# Mutating a minibinder against the Rtt106 PH domain

The target is the PH domain of the histone chaperone Rtt106 from Saccharomyces cerevisiae.

Target sequence: INSFHLQCHRGTKEGTLYFLPDHIIFGFKKPILLFDASDIESITYSSITRLTFNASLVTKDGEKYEFSMIDQTEYAKIDDYVKRK

Starting binder: NSNVYEFELDEEIWPKLSDEIIRELQERVFDENDISSGEEFLEKFAEYAYEYYYEEFILRRLR

Folding the sequences together gives this model.
């Protein structure tokens, strides 16, 4: 699985999502969120425009995290990552 | 059930790091290492952050 990263927002805070073989990390400033890939129930997309979209990460325990302002060019990478799980 | 973790650096180091430096250090960790887990990523980030802090705020002040 090829690892990658992308820029996004979480609420008003700009950050980076790192997609790793076994984890997804949202950084860059505290708190840094670490998601075990095996505990992700779903990733769904919304607010799609020509340039950007949002991704909603839902964990198996039901918590939801919204990441916004993701460049449309990143969609295929995220979708490929989700499908390989 | 959640494996979401909160991570903290030393309280002396965090205030010295700007948002841009933190992003840059984390990207360097990702790019320069063959990271296999999130724990490894965070461990390396702490190492890089300490090295940056030491170089910028300890060594440079001695010049």
């Amino acid at each position: 699985i090829n690892s990658f990263h992308l820029q996004c927002h979480r609420g008003t805070k700009e950050g980076t999502l790192y997609f790793l073989p076994d984890h997804i990390i949202f950084g860059f400033k505290k708190p840094i969120l670490l998601f075990d890939a095996s505990d992700i129930e779903s990733i769904t997309y919304s607010s799609i425009t020509r340039l950007t979209f949002n991704a909603s990460l839902v964990t198996k325990d039901g918590e939801k995290y919204e990441f916004s302002m993701i460049d449309q060019t990143e969609y295929a990478k995220i979708d490929d990552y989700v499908k390989r799980k | 059930n959640s494996n979401v973790y909160e991570f903290e650096l030393d309280e002396e180091i965090w205030p010295k790091l700007s948002d841009e430096i933190i992003r840059e250090l984390q990207e360097r960790v990702f790019d320069e290492n063959d990271i296999s887990s999130g724990e490894e990523f965070l461990e390396k980030f702490a190492e890089y952050a300490y090295e940056y802090y030491y170089e910028e705020f300890i060594l440079r002040r001695l010049r």

All structures and changes in binding described here are computed, and none has been checked by experiment.

## 1. Position 30

The first variant puts isoleucine in place of the binder's Phe30, a first-helix residue that rests against the target's Ser3, Phe4, His5, Tyr18 and Leu20. The mutation is predicted to diminish binding, and the starting design remains the parent. No reliable bound arrangement emerges. A shorter, branched side chain probably cannot cover the surface that the flat ring spans.

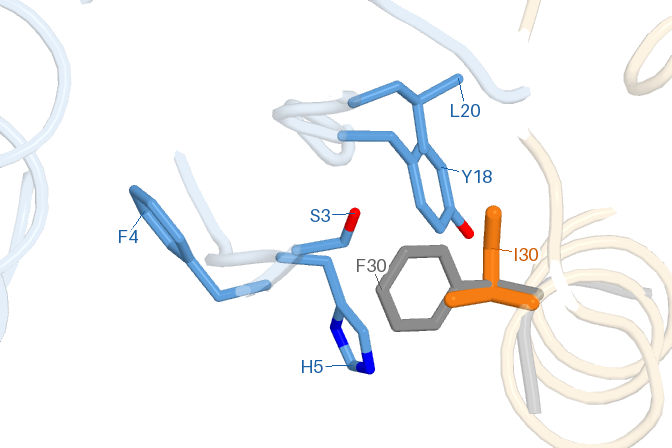
Isoleucine in place of Phe30, overlaid on the parent's pose near target Ser3, Phe4, His5, Tyr18 and Leu20, with the old side chain gray, the new one orange and the target's residues blue. Only one of the repeated predictions is pictured each time, with dashes for its possible hydrogen bonds; only those that persist from model to model count as bonds in the text.

## 2. Positions 22 and 41

Valine goes in place of Ile22, which touches target Phe28, and tyrosine in place of Phe41, which lies on target Tyr18 and Ile25 from the second helix. Together they are predicted to diminish binding, so neither is kept. The complex is too uncertain to read, though a hydroxyl could be costly on that largely nonpolar patch.

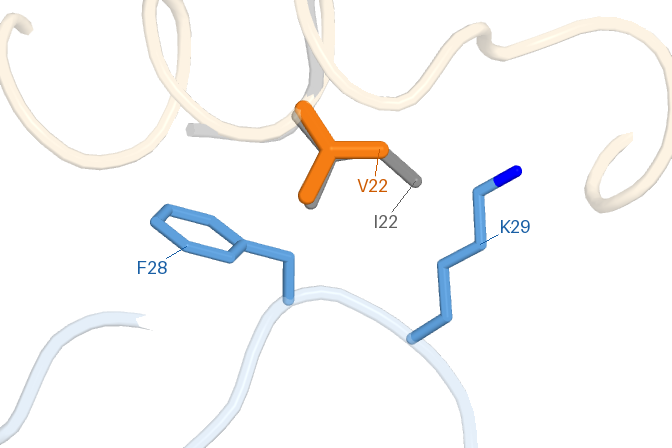
Valine in place of Ile22, beside target Phe28 and Lys29.

## 3. Position 3

Near the binder's N-terminus, serine is tried in place of Asn3, a hydrogen-bond partner of target Asp39. This is predicted to boost binding, and the variant becomes the parent. Ser3 sits against target Thr59 and hydrogen-bonds to Asp61 through both backbone and side chain, suggesting that a small polar residue fits this spot more closely.

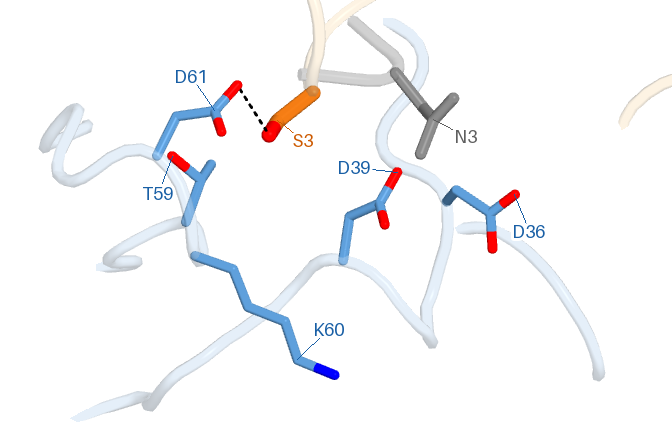
Serine in place of Asn3, with target Asp39, Thr59 and Asp61.

## 4. Positions 27 and 41

Here arginine stands in place of Glu27, which grazes target Gln7 and Tyr18, and tryptophan in place of Phe41, on target Tyr18 and Ile25. The pair is predicted to diminish binding and is dropped. Arg27 finds no lasting partner. Trp41 reaches target Ile32 as well, but the binder's Leu42 loses target Ile25, so the larger ring may crowd its neighbor.

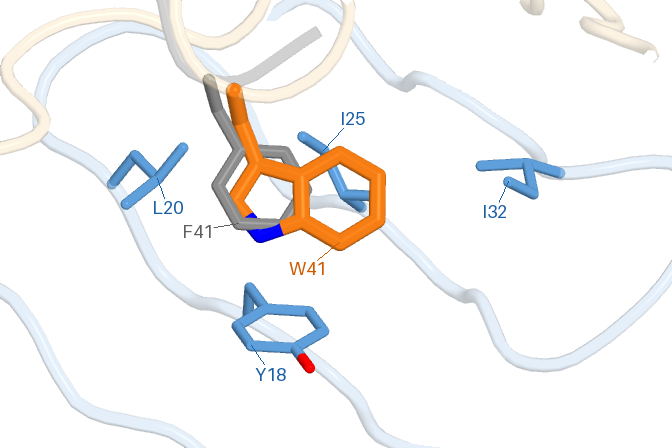
Tryptophan in place of Phe41, among target Tyr18, Leu20, Ile25 and Ile32.

## 5. Positions 14, 26 and 27

This variant has alanine in place of Trp14, leucine in place of Gln26 and histidine in place of Glu27. In the parent, Trp14 leans on target Lys30 and Ile32, Gln26 meets target Tyr18 and Phe28, and Glu27 only brushes the surface. The combination is predicted to boost binding and is carried forward.

His27 settles against target His5 and Thr16 and hydrogen-bonds to Tyr18, while Leu26 covers target Tyr18 and Gly27. Ala14 makes little contact, but the backbone of nearby Leu17 now bonds to target Lys29. A closer fit around Tyr18 is a plausible explanation, although the mutations cannot be credited separately.

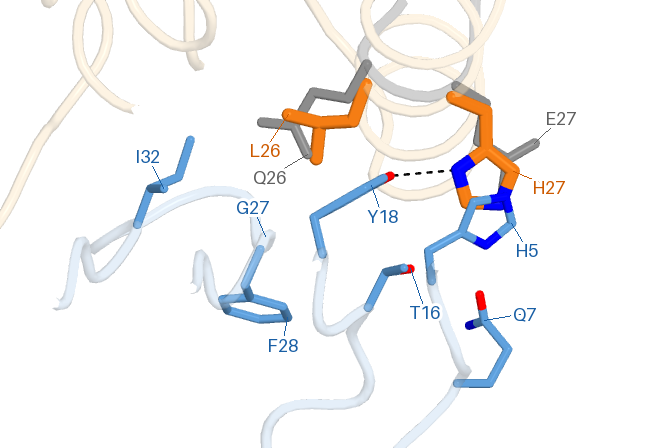
Leucine in place of Gln26 and histidine in place of Glu27, near target His5, Thr16, Tyr18 and Gly27.

## 6. Position 7

Methionine is tried in place of Phe7, a strand residue that pairs its backbone with target Ile32 and rests its ring on the same residue. The change is predicted to diminish binding sharply, and the parent stands. No dependable pose is found. Methionine is hydrophobic but flexible, and may brace the strand less well than a rigid ring.

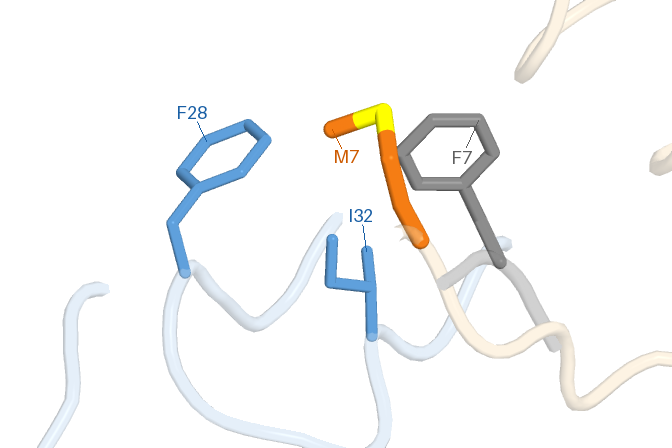
Methionine in place of Phe7, next to target Phe28 and Ile32.

## 7. Positions 19 and 23

The first helix receives glutamate in place of Asp19, which forms a salt bridge with target Lys29, and glutamine in place of Arg23, which skims target Gln7, Glu14, Thr16 and Tyr18. These mutations are predicted to boost binding, giving a new parent. Glu19 lies along target Phe28 and Lys29 and bonds to the lysine's backbone. Gln23 hydrogen-bonds to target Thr16 and the backbone of Gly27. Both side chains seem to have the right reach for these polar groups.

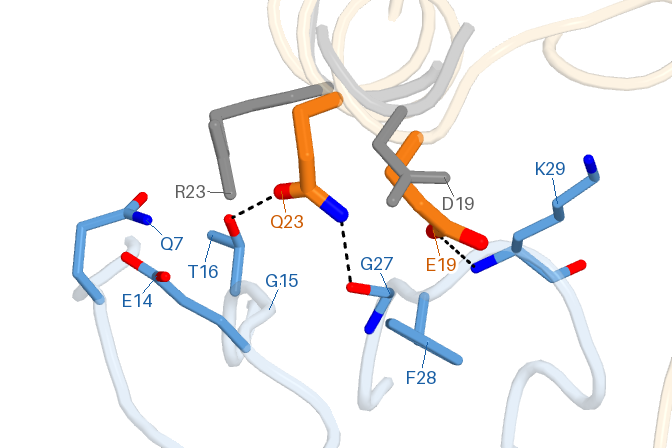
Glutamate in place of Asp19 and glutamine in place of Arg23, with target Thr16, Gly27, Phe28 and Lys29.

## 8. Position 63

At the binder's C-terminus, glutamine goes in place of Arg63, which has no stable contact with the target. The variant is predicted to diminish binding greatly and is set aside. Gln63 also stays clear, yet the binder shifts toward contacts with target Phe28, and its Ala14 and Leu17 lose their backbone bonds to target Lys29. The contacts do not explain why so remote a mutation does this.

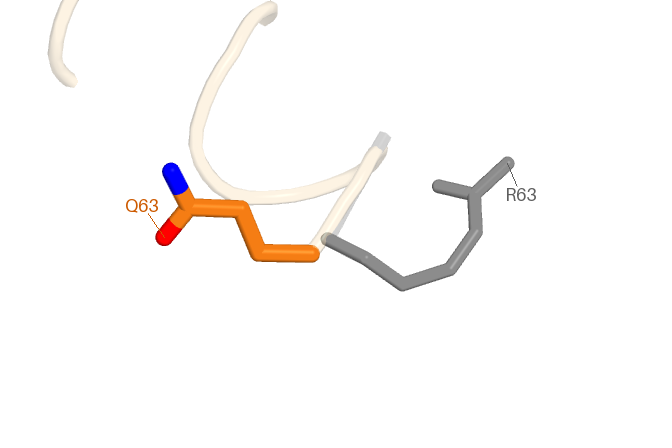
Glutamine in place of Arg63, with the old binder overlaid on the new pose and no target residue close enough to draw.

## 9. Positions 35 and 50

Leucine comes in place of Ile35, a loop residue just reaching target Leu20 and Pro21, and glutamine in place of Tyr50, which has no persistent target contact. This pair is predicted to boost binding, and both mutations are kept. Leu35 still touches only lightly and Gln50 stays off the interface. Elsewhere, the binder's Ser3 gains contact with target Thr59 and its Glu39 with target Leu34, so any benefit is probably indirect.

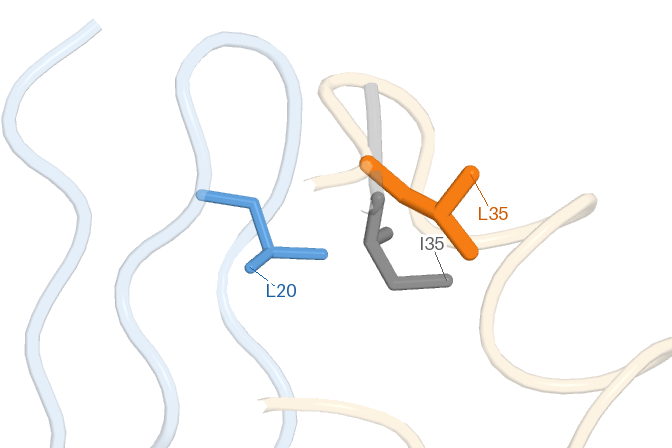
Leucine in place of Ile35, near target Leu20.

## 10. Positions 2 and 14

The next variant puts proline in place of Ser2, at the fringe of target Asp61, and valine in place of Ala14, whose backbone now bonds to target Lys29. It is predicted to diminish binding substantially, leaving the parent unchanged. The model cannot place the binder with confidence. Both new residues restrict the backbone, and either might disturb a loop.

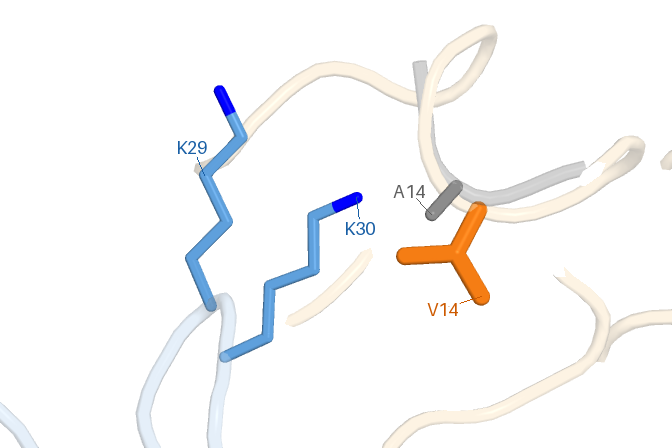
Valine in place of Ala14, by target Lys29 and Lys30.

## 11. Positions 36 and 41

Histidine goes in place of Ser36, which touches target Pro21 and shares a backbone hydrogen bond with Asp22. With it comes tyrosine in place of Phe41, seated on target Tyr18, Leu20 and Ile25. Together they are predicted to diminish binding severely and are discarded. His36 only grazes target Asp22, and Tyr41 retains just Leu20. The added bulk and hydroxyl may lift this part of the binder away.

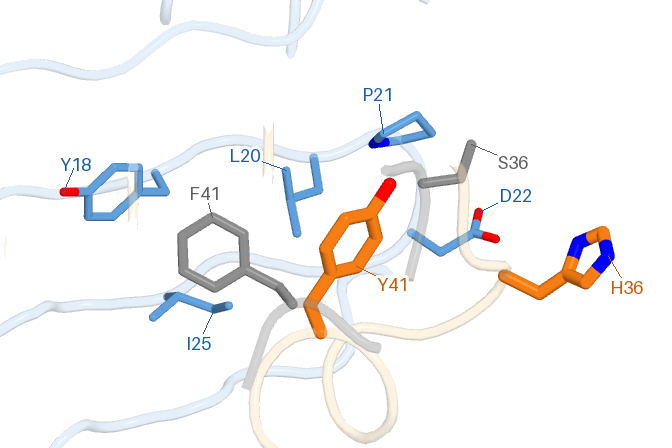
Histidine in place of Ser36 and tyrosine in place of Phe41, with target Tyr18, Leu20, Pro21, Asp22 and Ile25.

## 12. Positions 8, 14 and 26

Here the binder takes alanine in place of Glu8, proline in place of Ala14 and tyrosine in place of Leu26. The old residues contact, respectively, target Lys30, Lys29, and Tyr18 with Gly27. This set is predicted to diminish binding markedly, so the parent stays. With no trustworthy pose, the cause is uncertain: proline could distort the loop, or tyrosine could overfill the space above Gly27.

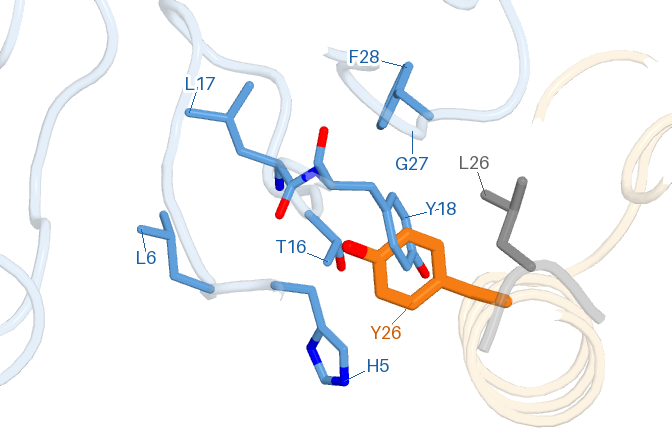
Tyrosine in place of Leu26, overlaid on the parent's pose near target Tyr18, Gly27 and Phe28.

## 13. Positions 21 and 27

Glutamate is introduced in place of Ile21, which lacks a steady partner on the target, and aspartate in place of His27, which engages target His5, Thr16 and Tyr18. The variant is predicted to diminish binding strongly and is not kept. Glu21 stays out of contact. Asp27 still bonds to Tyr18 but leaves His5 and Thr16, and the binder's Glu19 and Gln23 lose their bonds to the target backbone. A short carboxylate seems a poor substitute for the ring, though Glu21 may also unsettle the helix.

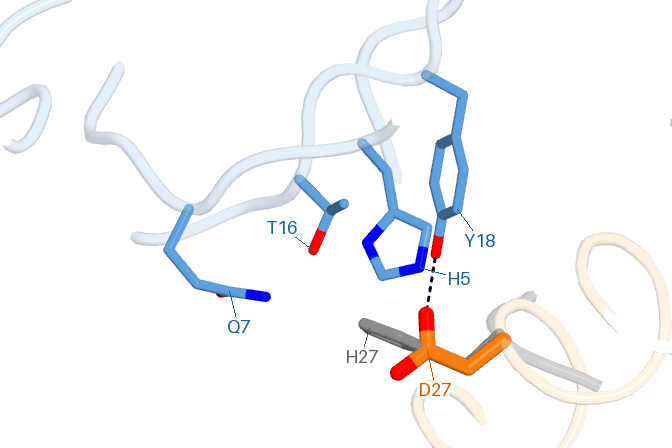
Aspartate in place of His27, with target His5, Gln7, Thr16 and Tyr18.

## 14. Positions 37 and 41

This variant carries arginine in place of Ser37, which skims target Leu20, Asp22 and His23, and valine in place of Phe41, on target Tyr18, Leu20 and Ile25. The mutations are predicted to diminish binding steeply, and neither is retained. The binder moves, with Val41 now against target His23 and Leu34 and Arg37 scarcely engaged. Valine is probably too small to hold the ring's seat, although the arginine may contribute.

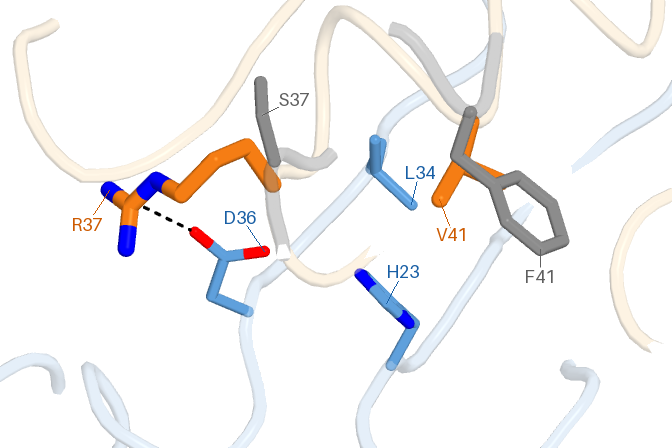
Arginine in place of Ser37 and valine in place of Phe41, with the old binder overlaid on the new pose near target His23, Leu34 and Asp36.

## 15. Position 34

In the loop between the helices, proline goes in place of Asp34, which makes no regular target contact. Predicted binding is essentially unchanged, and the parent is retained. The Pro34 backbone bonds to target Ser3 and Leu35 meets target Pro21, but the binder's Ser36 releases target Pro21 and Asp22. The gains and losses appear to cancel.

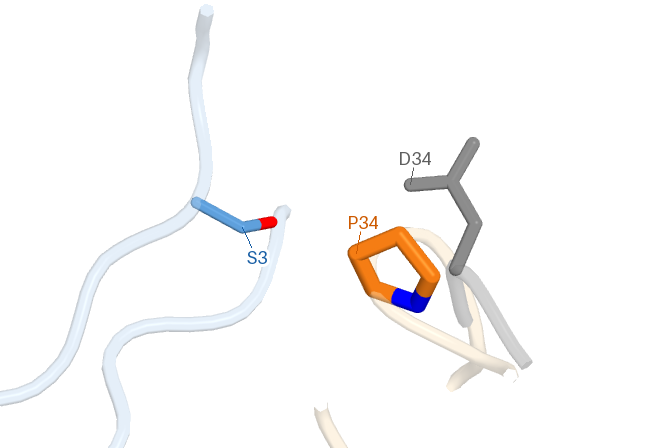
Proline in place of Asp34, beside target Ser3.

## 16. Position 22

Valine is tried alone in place of Ile22, which now lies against target Lys29. The mutation is predicted to leave binding about level and is not adopted. Val22 keeps the same contact, so the extra carbon seems dispensable. This hints that tyrosine at position 41 caused the setback in variant 2, although the parent was different then.

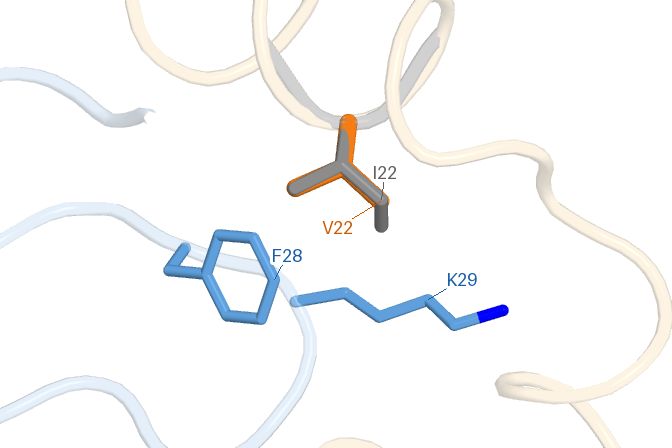
Valine in place of Ile22, near target Phe28 and Lys29.

## What the predictions favor

The best design is variant 9, which is predicted to bind far better than the starting binder and has a confidently modelled interface. It carries Ser3, Ala14, Glu19, Gln23, Leu26, His27, Leu35 and Gln50.

Final binder: NSSVYEFELDEEIAPKLSEEIIQELLHRVFDENDLSSGEEFLEKFAEYAQEYYYEEFILRRLR

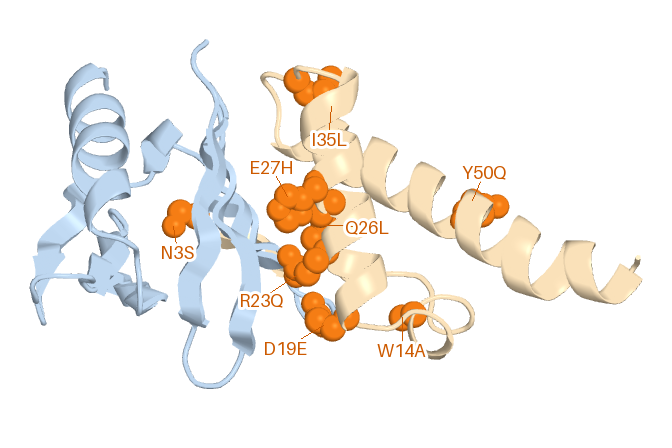
The final complex, with the target pale blue, the binder pale orange and the side chains that differ from the start as orange spheres.

The predictions favor a binder strand that pairs with target Ile32 and Leu34, supported by phenylalanine at position 7 and preceded by a small polar residue at 3. They also favor phenylalanine at binder positions 30 and 41, over the patch formed by target Tyr18, Leu20 and Ile25. The case is more direct at 30, since position 41 was never mutated alone.

Along the binder's first helix, the preferred set is Glu19 and Gln23 for hydrogen bonds to the target backbone, with Leu26 and His27 around target Tyr18. Position 22 accepts isoleucine or valine. In the loops, small residues at 14 and 36 go with backbone bonds to target Lys29 and Asp22.

The changes to avoid are replacing those three phenylalanines and, on evidence from combined mutations, putting a charged residue at 27, valine or proline at 14, or bulky side chains at 26, 36 and 37. Arg63 is also best left alone, although its contacts do not show why.